User: The target is the bacterial CRISPR system Cms endoribonuclease Csm3.

Target sequence: MTTQRKIFGKIKISGKLTLVTGLHIGSSKDFAPIGAVDSVVVRDPLTNRPIIPGSSLKGKLRTLLVKAIDERETGDNSLVGIKEDLPEIKRLFGASEPEIISSRLQFYDLFVDKDSVEKLRDKTDLYLTEIKFENTINRTDSVANPRQLERVPAGANFAFQLIYNVEVQGEVEADFANLAIALKFFHLDYLGGSGTRGYGKVKVAGLKVELLDLQNLTKPTEIDVVKLQSILEESEKYALSL

Starting minibinder: MSEEEKKREKLIDKTFWLIMRAMVKYPKKMTPEDFEEFAKLYDQAGEAETLEEVREIYKKVKKLRNEVASR

Folding the sequences together gives this model.
């Protein structure tokens, strides 16, 4: 039984994630405040800057890819977390069942970039965030509860970054094509829960692909960076029209 | 969550799914104008407040998907 993972190189994917609408992303449910403020923006404890957790990005992209490509998905019964993922999804995002598979994509917390800090610092209620009142009315329940939401304002930019681990050279282009599919739908969807729809719409643009050379002491791997760049750039077309 | 809210949420998710599948299945048949209309309908479904609103959006998505598929 051979279970060893070999990584022949790393590919850095970088770009800019722009908020089209305001974004609030809390930590897990255990850390979300209850009461007048229903969600809290996650912040870096050292800099107090808002962040998008890597786990939130990973979960959203995985869900979108499952819905887009898994032929067993019918729209009535979600496969997310219920059935074994397709091999293509497991290798990109990892798996814990039936066996542990390490993800080829490495996700990081994304931080508000320096330009956005300077642009927003004097224009928000709190450091880089604002408090908004939102009234949710459910006509069938006849309940109207005002909600206060802390959010990062629209127009803020986050530094986007992913690392892709090259494990099987012949699968790299397919893996990038699937990542591009997830990113295409990321531009259409919302980052955040259903109770915050209309918030957290994002655009990822300026994607750059860079091969990080881990093999200074080994034979070169032929990875067509230009092709990979082109594959990801197709996803940016769905973020078009301002 | 009420039964109507549950039905609304399920139909929103199905509407999103239908849009995503159309974009994956018919990329060569889809014009930029078709993509923009699907993106508009996606946003409208996510912002809809009533089940009836979502039903109307779902019908529009199905119609556009069928038109694109038939080209």
């Amino acid at each position: 039984m051979t279970t060893q993972r070999k990584i022949f190189g790393k590919i850095k994917i970088s770009g800019k994630l722009t908020l089209v609408t305001g974004l609030h992303i809390g930590s897990s449910k255990d850390f979300a405040p209850i009461g007048a403020v229903d969600s809290v923006v996650v912040r870096d404890p050292l800099t107090n800057r808002p962040i998008i957790p890597g786990s939130s990005l990973k979960g959203k992209l995985r869900t979108l890819l499952v819905k887009a490509i898994d032929e067993r998905e019918t729209g009535d019964n979600s496969l997310v977390g219920i059935k074994e993922d397709l091999p293509e999804i497991k290798r990109l995002f990892g798996a814990s069942e039936p066996e542990i598979i390490s993800s080829r994509l490495q996700f990081y917390d994304l931080f508000v970039d320096k330009d956005s800090v300077e642009k927003l610092r004097d224009k928000t209620d709190l450091y880089l965030t604002e408090i908004k009142f939102e009234n949710t009315i459910n006509r069938t329940d006849s309940v109207a509860n005002p909600r206060q939401l802390e959010r990062v304002p629209a127009g803020a930019n986050f530094a986007f970054q992913l690392i892709y681990n090259v494990e099987v050279q012949g699968e790299v282009e397919a893996d990038f094509a699937n990542l591009a599919i997830a990113l295409k739908f990321f531009h259409l969807d919302y980052l955040g829960g259903s109770g915050t729809r209309g918030y957290g719409k994002v655009k990822v643009a300026g994607l750059k692909v860079e091969l990080l050379d881990l093999q200074n002491l080994t034979k070169p791997t032929e990875i067509d960076v230009v092709k990979l760049q082109s594959i990801l750039e197709e996803s940016e077309k769905y973020a078009l029209s301002l | 969550m009420s039964e109507e809210e549950k039905k609304r949420e399920k139909l929103i998710d199905k509407t999103f799914w239908l849009i995503m599948r159309a974009m994956v299945k018919y990329p060569k048949k889809m014009t930029p104008e078709d993509f923009e209309e699907f993106a508009k309908l996606y946003d409208q479904a996510g912002e809809a407040e009533t089940l009836e609103e979502v039903r109307e959006i779902y019908k529009k998505v199905k119609k556009l998907r069928n038109e694109v598929a038939s080209r």

Reply: All structures and effects on binding here are computed estimates, presumably reasonable but not measured.

User: Explain what the binder substitutions Glu5 to Lys, Phe35 to Arg and Glu36 to Gly do to predicted binding.

Reply: They impair predicted binding, so the starting design remains the reference, our best so far. Phe35 rests against target Tyr238, whereas arginine finds no steady partner; the other two positions only graze the target to begin with. Losing the aromatic contact may matter, but the binder also shifts and its Glu9 loses a salt bridge to target Arg197.

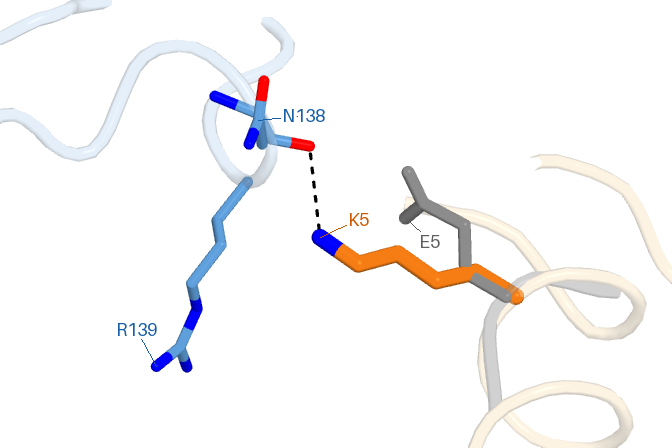
Glu5 to Lys near target Asn138 and Arg139, with the old binder laid onto the new pose, the old side chain gray, the new orange and target residues blue. The close-ups each come from a single predicted structure, whose polar contacts are dashed; the text goes by what most predictions agree on, which may be fewer bonds.

User: Claim: a variant with Lys14 to Leu, Arg21 to Ala and Tyr42 to Val matches the reference in predicted binding. True or false?

Reply: False; it is predicted to bind far worse, with no reliable placement. In the reference, Lys14 pairs with target Asp76, Arg21 hydrogen-bonds to the target backbone at Lys67, Ala68, Asp70 and Glu73, and Tyr42 engages target Leu188 and Asp189. The nonpolar replacements cannot supply those polar bonds, though none can be blamed alone.

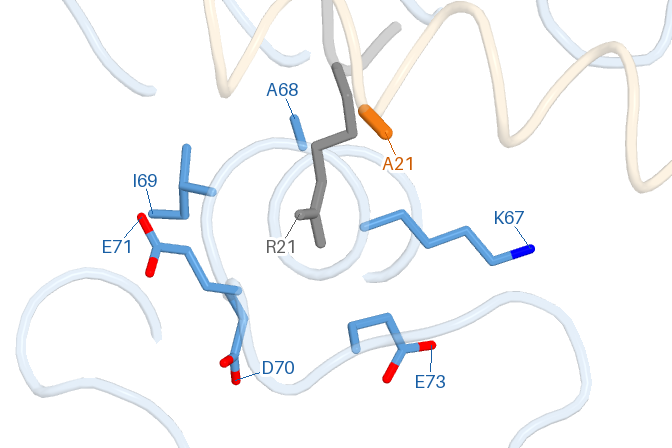
Arg21 to Ala beside target Lys67, Ala68, Asp70 and Glu73.

User: Do Asp13 to Glu and Trp17 to Ile reduce predicted affinity?

Reply: No, predicted affinity increases, and this variant becomes the reference. The longer Glu13 forms its salt bridge with target Lys67 instead of Arg197. Trp17 lies along target Glu73 to Gly75, while Ile17 sits against target Lys67 and Glu73. The pair may suit that lysine, one meeting its charge and the other its hydrocarbon stem.

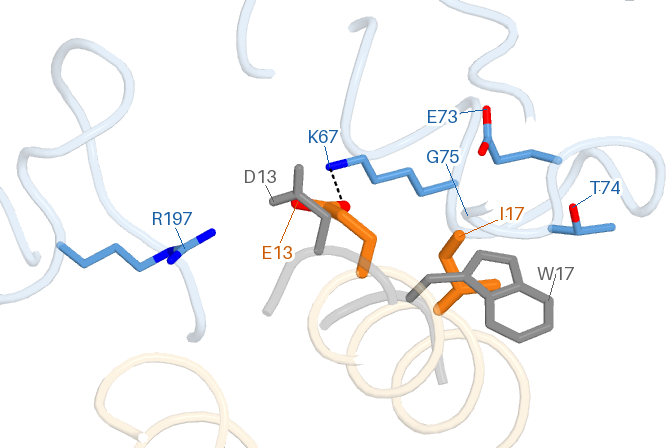
Trp17 to Ile and Asp13 to Glu with target Lys67, Glu73 and Arg197.

User: Explain what Ala39 to Gly and Tyr42 to Phe do.

Reply: They greatly impair modelled binding. Phe42 still leans on target Leu188 and Asp189 but lacks the hydroxyl that bonds to the latter. Gly39 gives up a light touch on target Leu188, and the binder shifts. Both the missing bond and glycine's tendency to loosen helices could contribute.

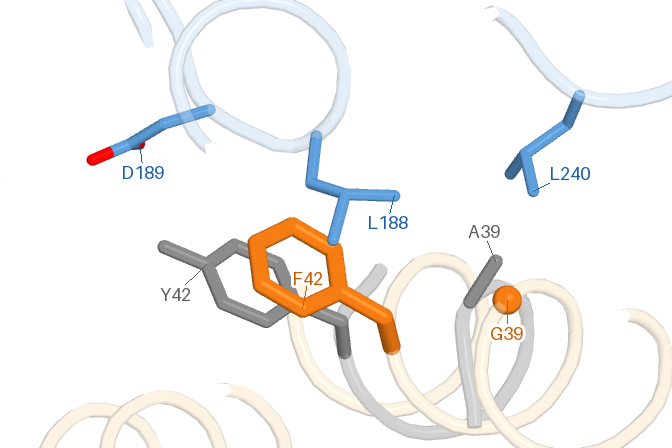
Tyr42 to Phe and Ala39 to Gly near target Leu188, Asp189 and Leu240.

User: Claim: Ser2 to Gln, Glu13 to Lys and Ala39 to Met leave predicted binding about equal. True or false?

Reply: False; predicted binding is much weaker. Reversing the charge at position 13 removes the salt bridge to target Lys67. Met39 reaches target Leu188, but binder Tyr42 loses that contact and its hydrogen bond to target Asp189, perhaps through crowding. Position 2 stays unengaged.

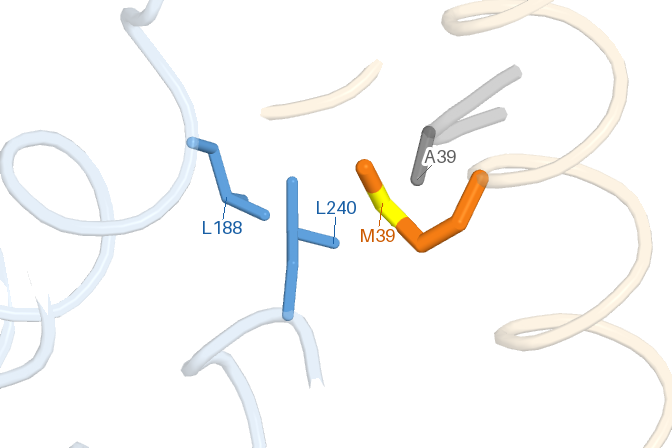
Ala39 to Met near target Leu188 and Leu240.

User: Does Glu9 to Leu reduce predicted affinity?

Reply: Yes, predicted affinity falls sharply. Glu9, in the first helix, forms a salt bridge with target Arg197, while leucine holds no steady contact. This suggests that an acid suits the position better than a hydrophobic side chain.

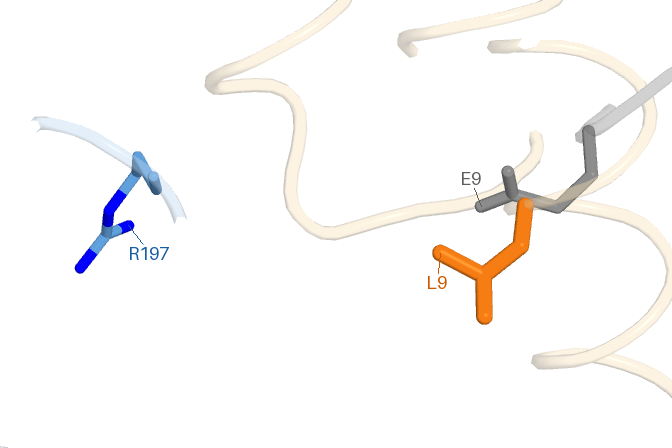
Glu9 to Leu with target Arg197.

User: Explain what Glu9 to Met and Tyr42 to Val do.

Reply: They are expected to impair binding. Met9 cannot keep the salt bridge to target Arg197, and the short Val42 only brushes target Leu188, abandoning Asp189. The binder shifts, bringing its Phe16 against target Leu64 and Leu188, apparently without making up the loss.

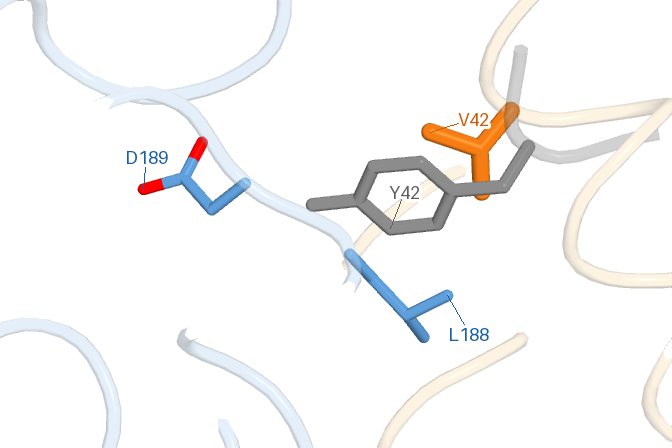
Tyr42 to Val beside target Leu188 and Asp189.

User: Claim: with Ile17 to Trp and Met20 to Tyr, predicted binding stays about the same. True or false?

Reply: False; the variant is predicted to bind far worse, and no dependable arrangement emerges. In the reference, Ile17 contacts target Lys67 and Glu73, and Met20 nestles among target Lys67, Ala68 and Phe185. The starting design accommodates Trp17, so the rigid tyrosine, or the two rings together, may be too bulky.

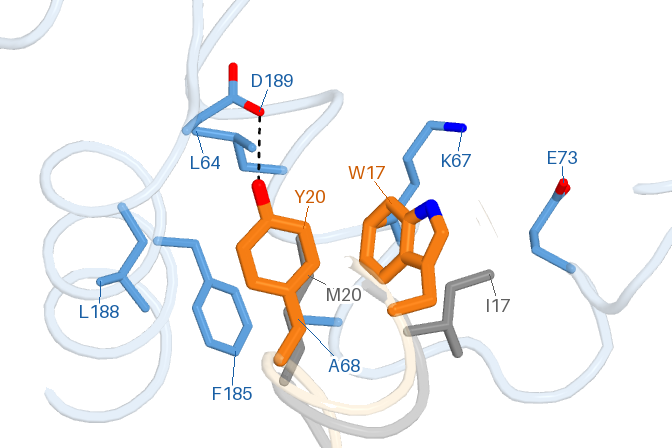
Met20 to Tyr and Ile17 to Trp among target Lys67, Ala68, Glu73 and Phe185.

User: Does Ser2 to His reduce predicted affinity?

Reply: No, predicted affinity seems steady, and the reference stays. Neither residue at this loop position engages the target. Binder Glu9 loses its bridge to target Arg197 at no evident cost, so that bridge alone may not explain the Leu9 result.

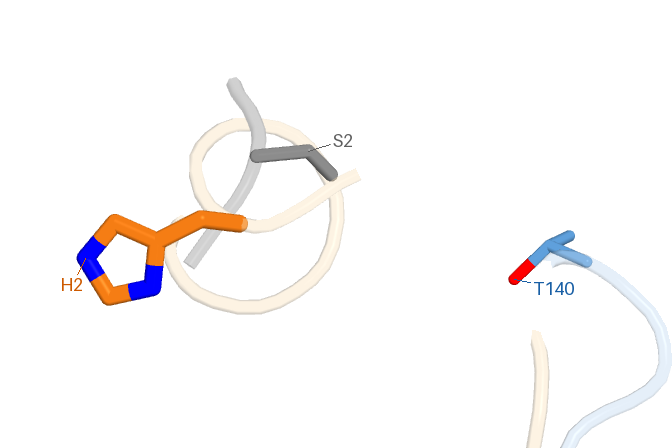
Ser2 to His with target Thr140.

User: Explain what Glu5 to Asp, Lys10 to Glu, Ala39 to Gln and Glu49 to Trp do.

Reply: They impair computed binding. Position 5 leaves target Thr140, and position 10 no longer skims target Gly75 and Asp76, possibly repelled by that acid. Yet Gln39 gains packing with target Leu188 and a bond to the Tyr238 backbone, and Trp49 reaches target Ile137. The contacts do not clearly explain the decline.

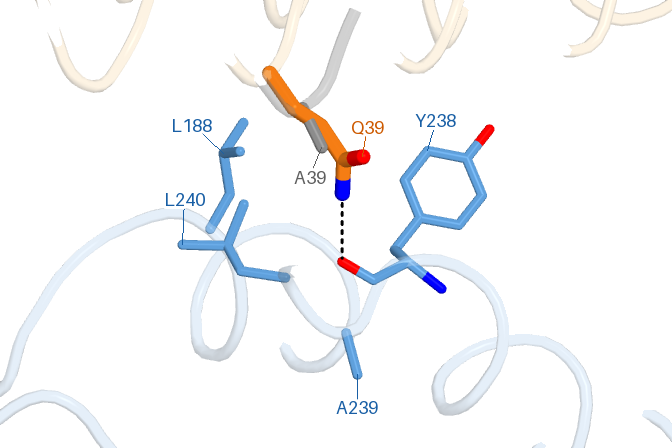
Ala39 to Gln near target Leu188 and Tyr238.

User: Claim: Arg21 to Trp, Lys25 to Phe, Pro27 to Met and Glu49 to Arg leave predicted binding about equal. True or false?

Reply: False; predicted binding is far poorer, with no trustworthy pose. Tryptophan probably cannot reproduce Arg21's hydrogen bonds to the target backbone. In the reference, Lys25 only grazes target Glu71 and the other two positions lack steady partners, but their substitutions could also contribute.

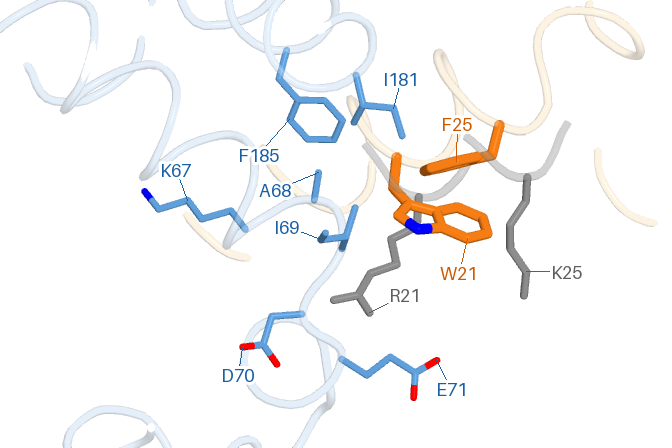
Arg21 to Trp and Lys25 to Phe near target Lys67, Asp70, Glu71 and Phe185.

User: Does Glu47 to Phe reduce predicted affinity?

Reply: No, predicted affinity rises, making this the reference. Neither side chain at this second-helix position steadily touches the target. Binder Lys14 now rests against target Asp76, but the contacts offer no clear reason for the gain.

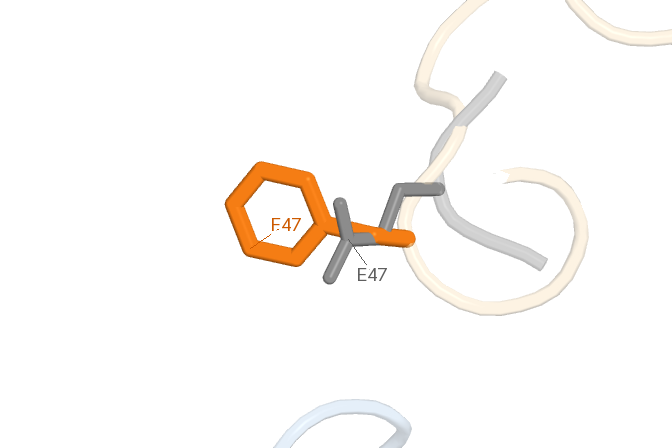
Glu47 to Phe, with no target residue close enough to draw.

User: Explain what Glu13 to Leu and Lys25 to His do.

Reply: They weaken modelled binding. In this reference, Glu13 forms salt bridges with target Lys67 and Arg197, and Lys25 with target Glu71. Leu13 keeps only packing against that lysine, and His25 a hydrogen bond to that glutamate. Charge pairing seems preferable at one or both sites.

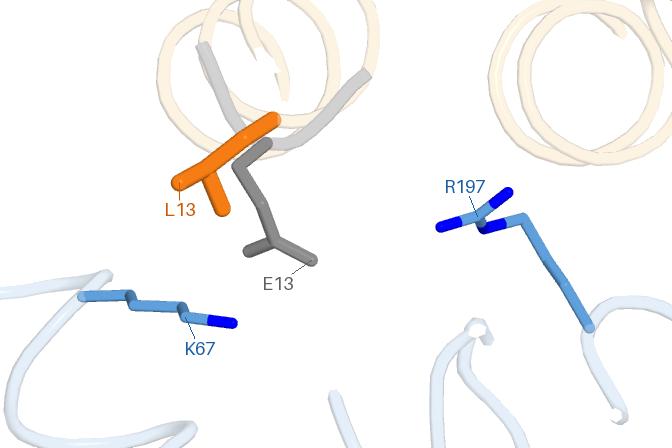
Glu13 to Leu with target Lys67 and Arg197.

User: Claim: a variant with Ala39 to Val, Gly46 to Tyr, Glu49 to Asp and Asn66 to Asp matches the reference in predicted binding. True or false?

Reply: False; it is predicted to bind better and becomes the reference. Where Gly46 hardly reaches target Arg197, Tyr46 lies against target Tyr190 and Arg197 and hydrogen-bonds to the Gly198 backbone. Val39 firms up the contact with target Leu188, Asp49 gains a salt bridge to target Arg197, and position 66 remains unengaged. That arginine also meets binder Phe47 while leaving binder Glu9 and Ile12. The broader second-helix contact plausibly explains the gain.

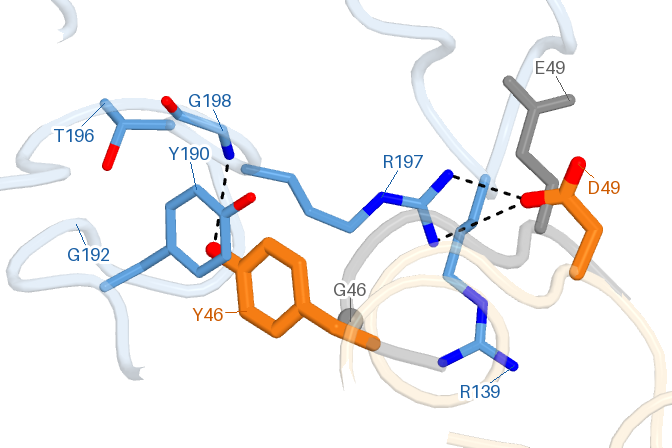
Gly46 to Tyr and Glu49 to Asp near target Tyr190, Arg197 and Gly198.

User: Do Asp43 to Lys and Tyr46 to Gly reduce predicted affinity?

Reply: Yes, predicted affinity drops steeply. Asp43's hydrogen bond to target Tyr190 gives way to a faint touch on target Leu242, and Gly46 keeps none of the tyrosine's contacts. The binder shifts and its Phe47 also leaves target Tyr190, suggesting that this patch is an anchor.

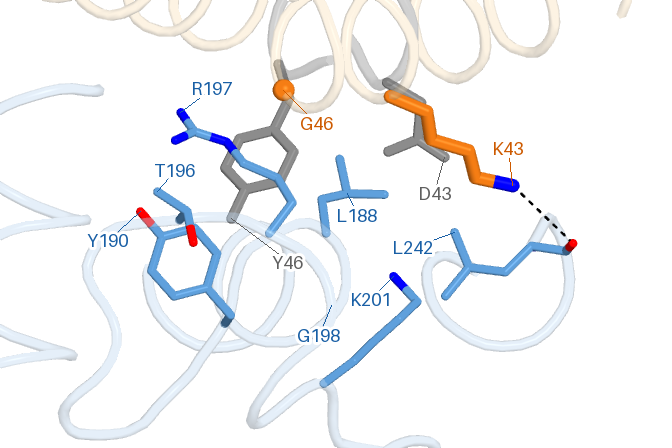
Tyr46 to Gly and Asp43 to Lys near target Tyr190, Arg197 and Leu242.

User: Explain what Ile17 to Arg and Tyr46 to Gly do.

Reply: They impair predicted binding. Arg17 stays against target Lys67 but trades target Glu73 for a bond to the Asn77 backbone. Gly46 merely brushes target Arg197, and binder Asp49 loses its salt bridge as the pose moves. Both trials removing Tyr46 fare worse, which points to the ring without isolating it.

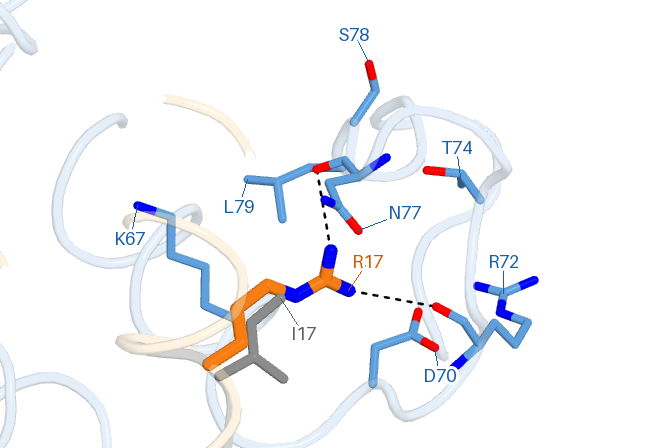
Ile17 to Arg near target Lys67 and Asn77.

User: Claim: Arg21 to Gln, Ile57 to Val and Lys62 to Glu leave predicted binding about equal. True or false?

Reply: True, predicted binding is about equal, and the reference stays. Gln21 keeps the backbone bonds to target Lys67, Asp70 and Glu73 and adds packing on Ala68, so hydrogen bonding seems to matter more here than charge. Positions 57 and 62, in the third helix, have no steady target contact either way.

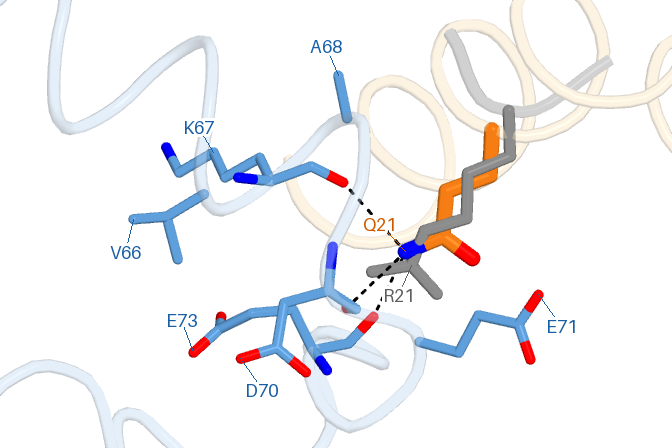
Arg21 to Gln beside target Lys67, Ala68, Asp70 and Glu73.

User: Do Phe16 to His, Arg21 to Gln and Val24 to Ala reduce predicted affinity?

Reply: No, predicted affinity increases, and all three are kept. Gln21 again preserves the backbone bonds and touches target Ala68. Ala24 retains target Phe185 while exchanging Ile181 for Ala68, and neither residue at position 16 engages the target. Since the previous Gln21 variant shows no gain, Ala24, His16 or the combination may be responsible.

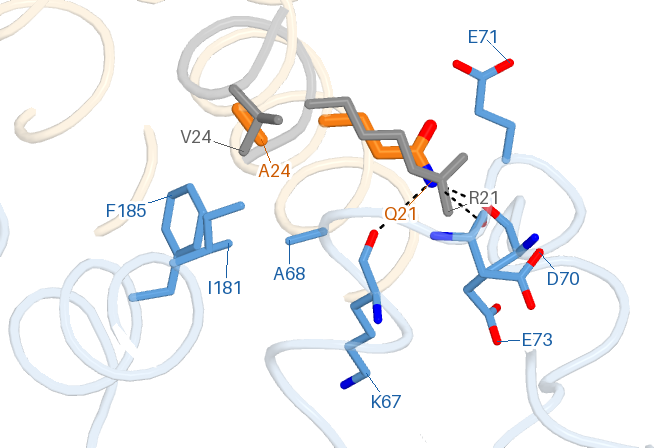
Arg21 to Gln and Val24 to Ala near target Lys67, Ala68, Ile181 and Phe185.

User: Which design is best overall?

Reply: This last variant, predicted to bind far better than the start: MSEEEKKREKLIEKTHILIMQAMAKYPKKMTPEDFEEFVKLYDQAYFADTLEEVREIYKKVKKLRDEVASR

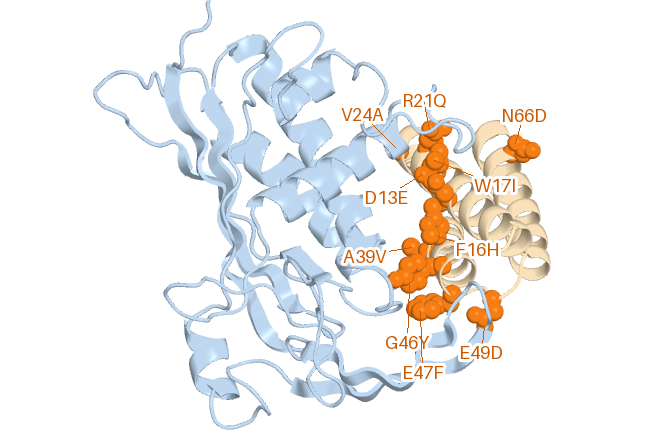
The final complex, with the target pale blue, the binder pale orange and side chains that differ from the start as orange spheres.

User: What does this target want from a binder?

Reply: On the binder's first helix, the predictions favor glutamates at 9 and 13, which end up paired with target Arg139 and Lys67, and Lys25 opposite target Glu71. Nonpolar Ile17, Met20, Met23 and the small Ala24 cover the target around Lys67, Ala68, Phe185 and Leu188. Position 21 suits a hydrogen-bond donor, glutamine or arginine, for the target backbone.

On the second helix they favor aromatics: Phe35 against target Tyr238, Tyr42 against target Leu188 and Asp189, and Tyr46 and Phe47 around target Tyr190 and Arg197. Binder Val39, Asp43 and the loop's Asp49 add packing, a hydrogen bond and a salt bridge.

They disfavor hydrophobic residues at 9, losing the acids at 13 or 43, large rings at 20 or 21, and removing either tyrosine, though most of these lessons rest on substitutions made together.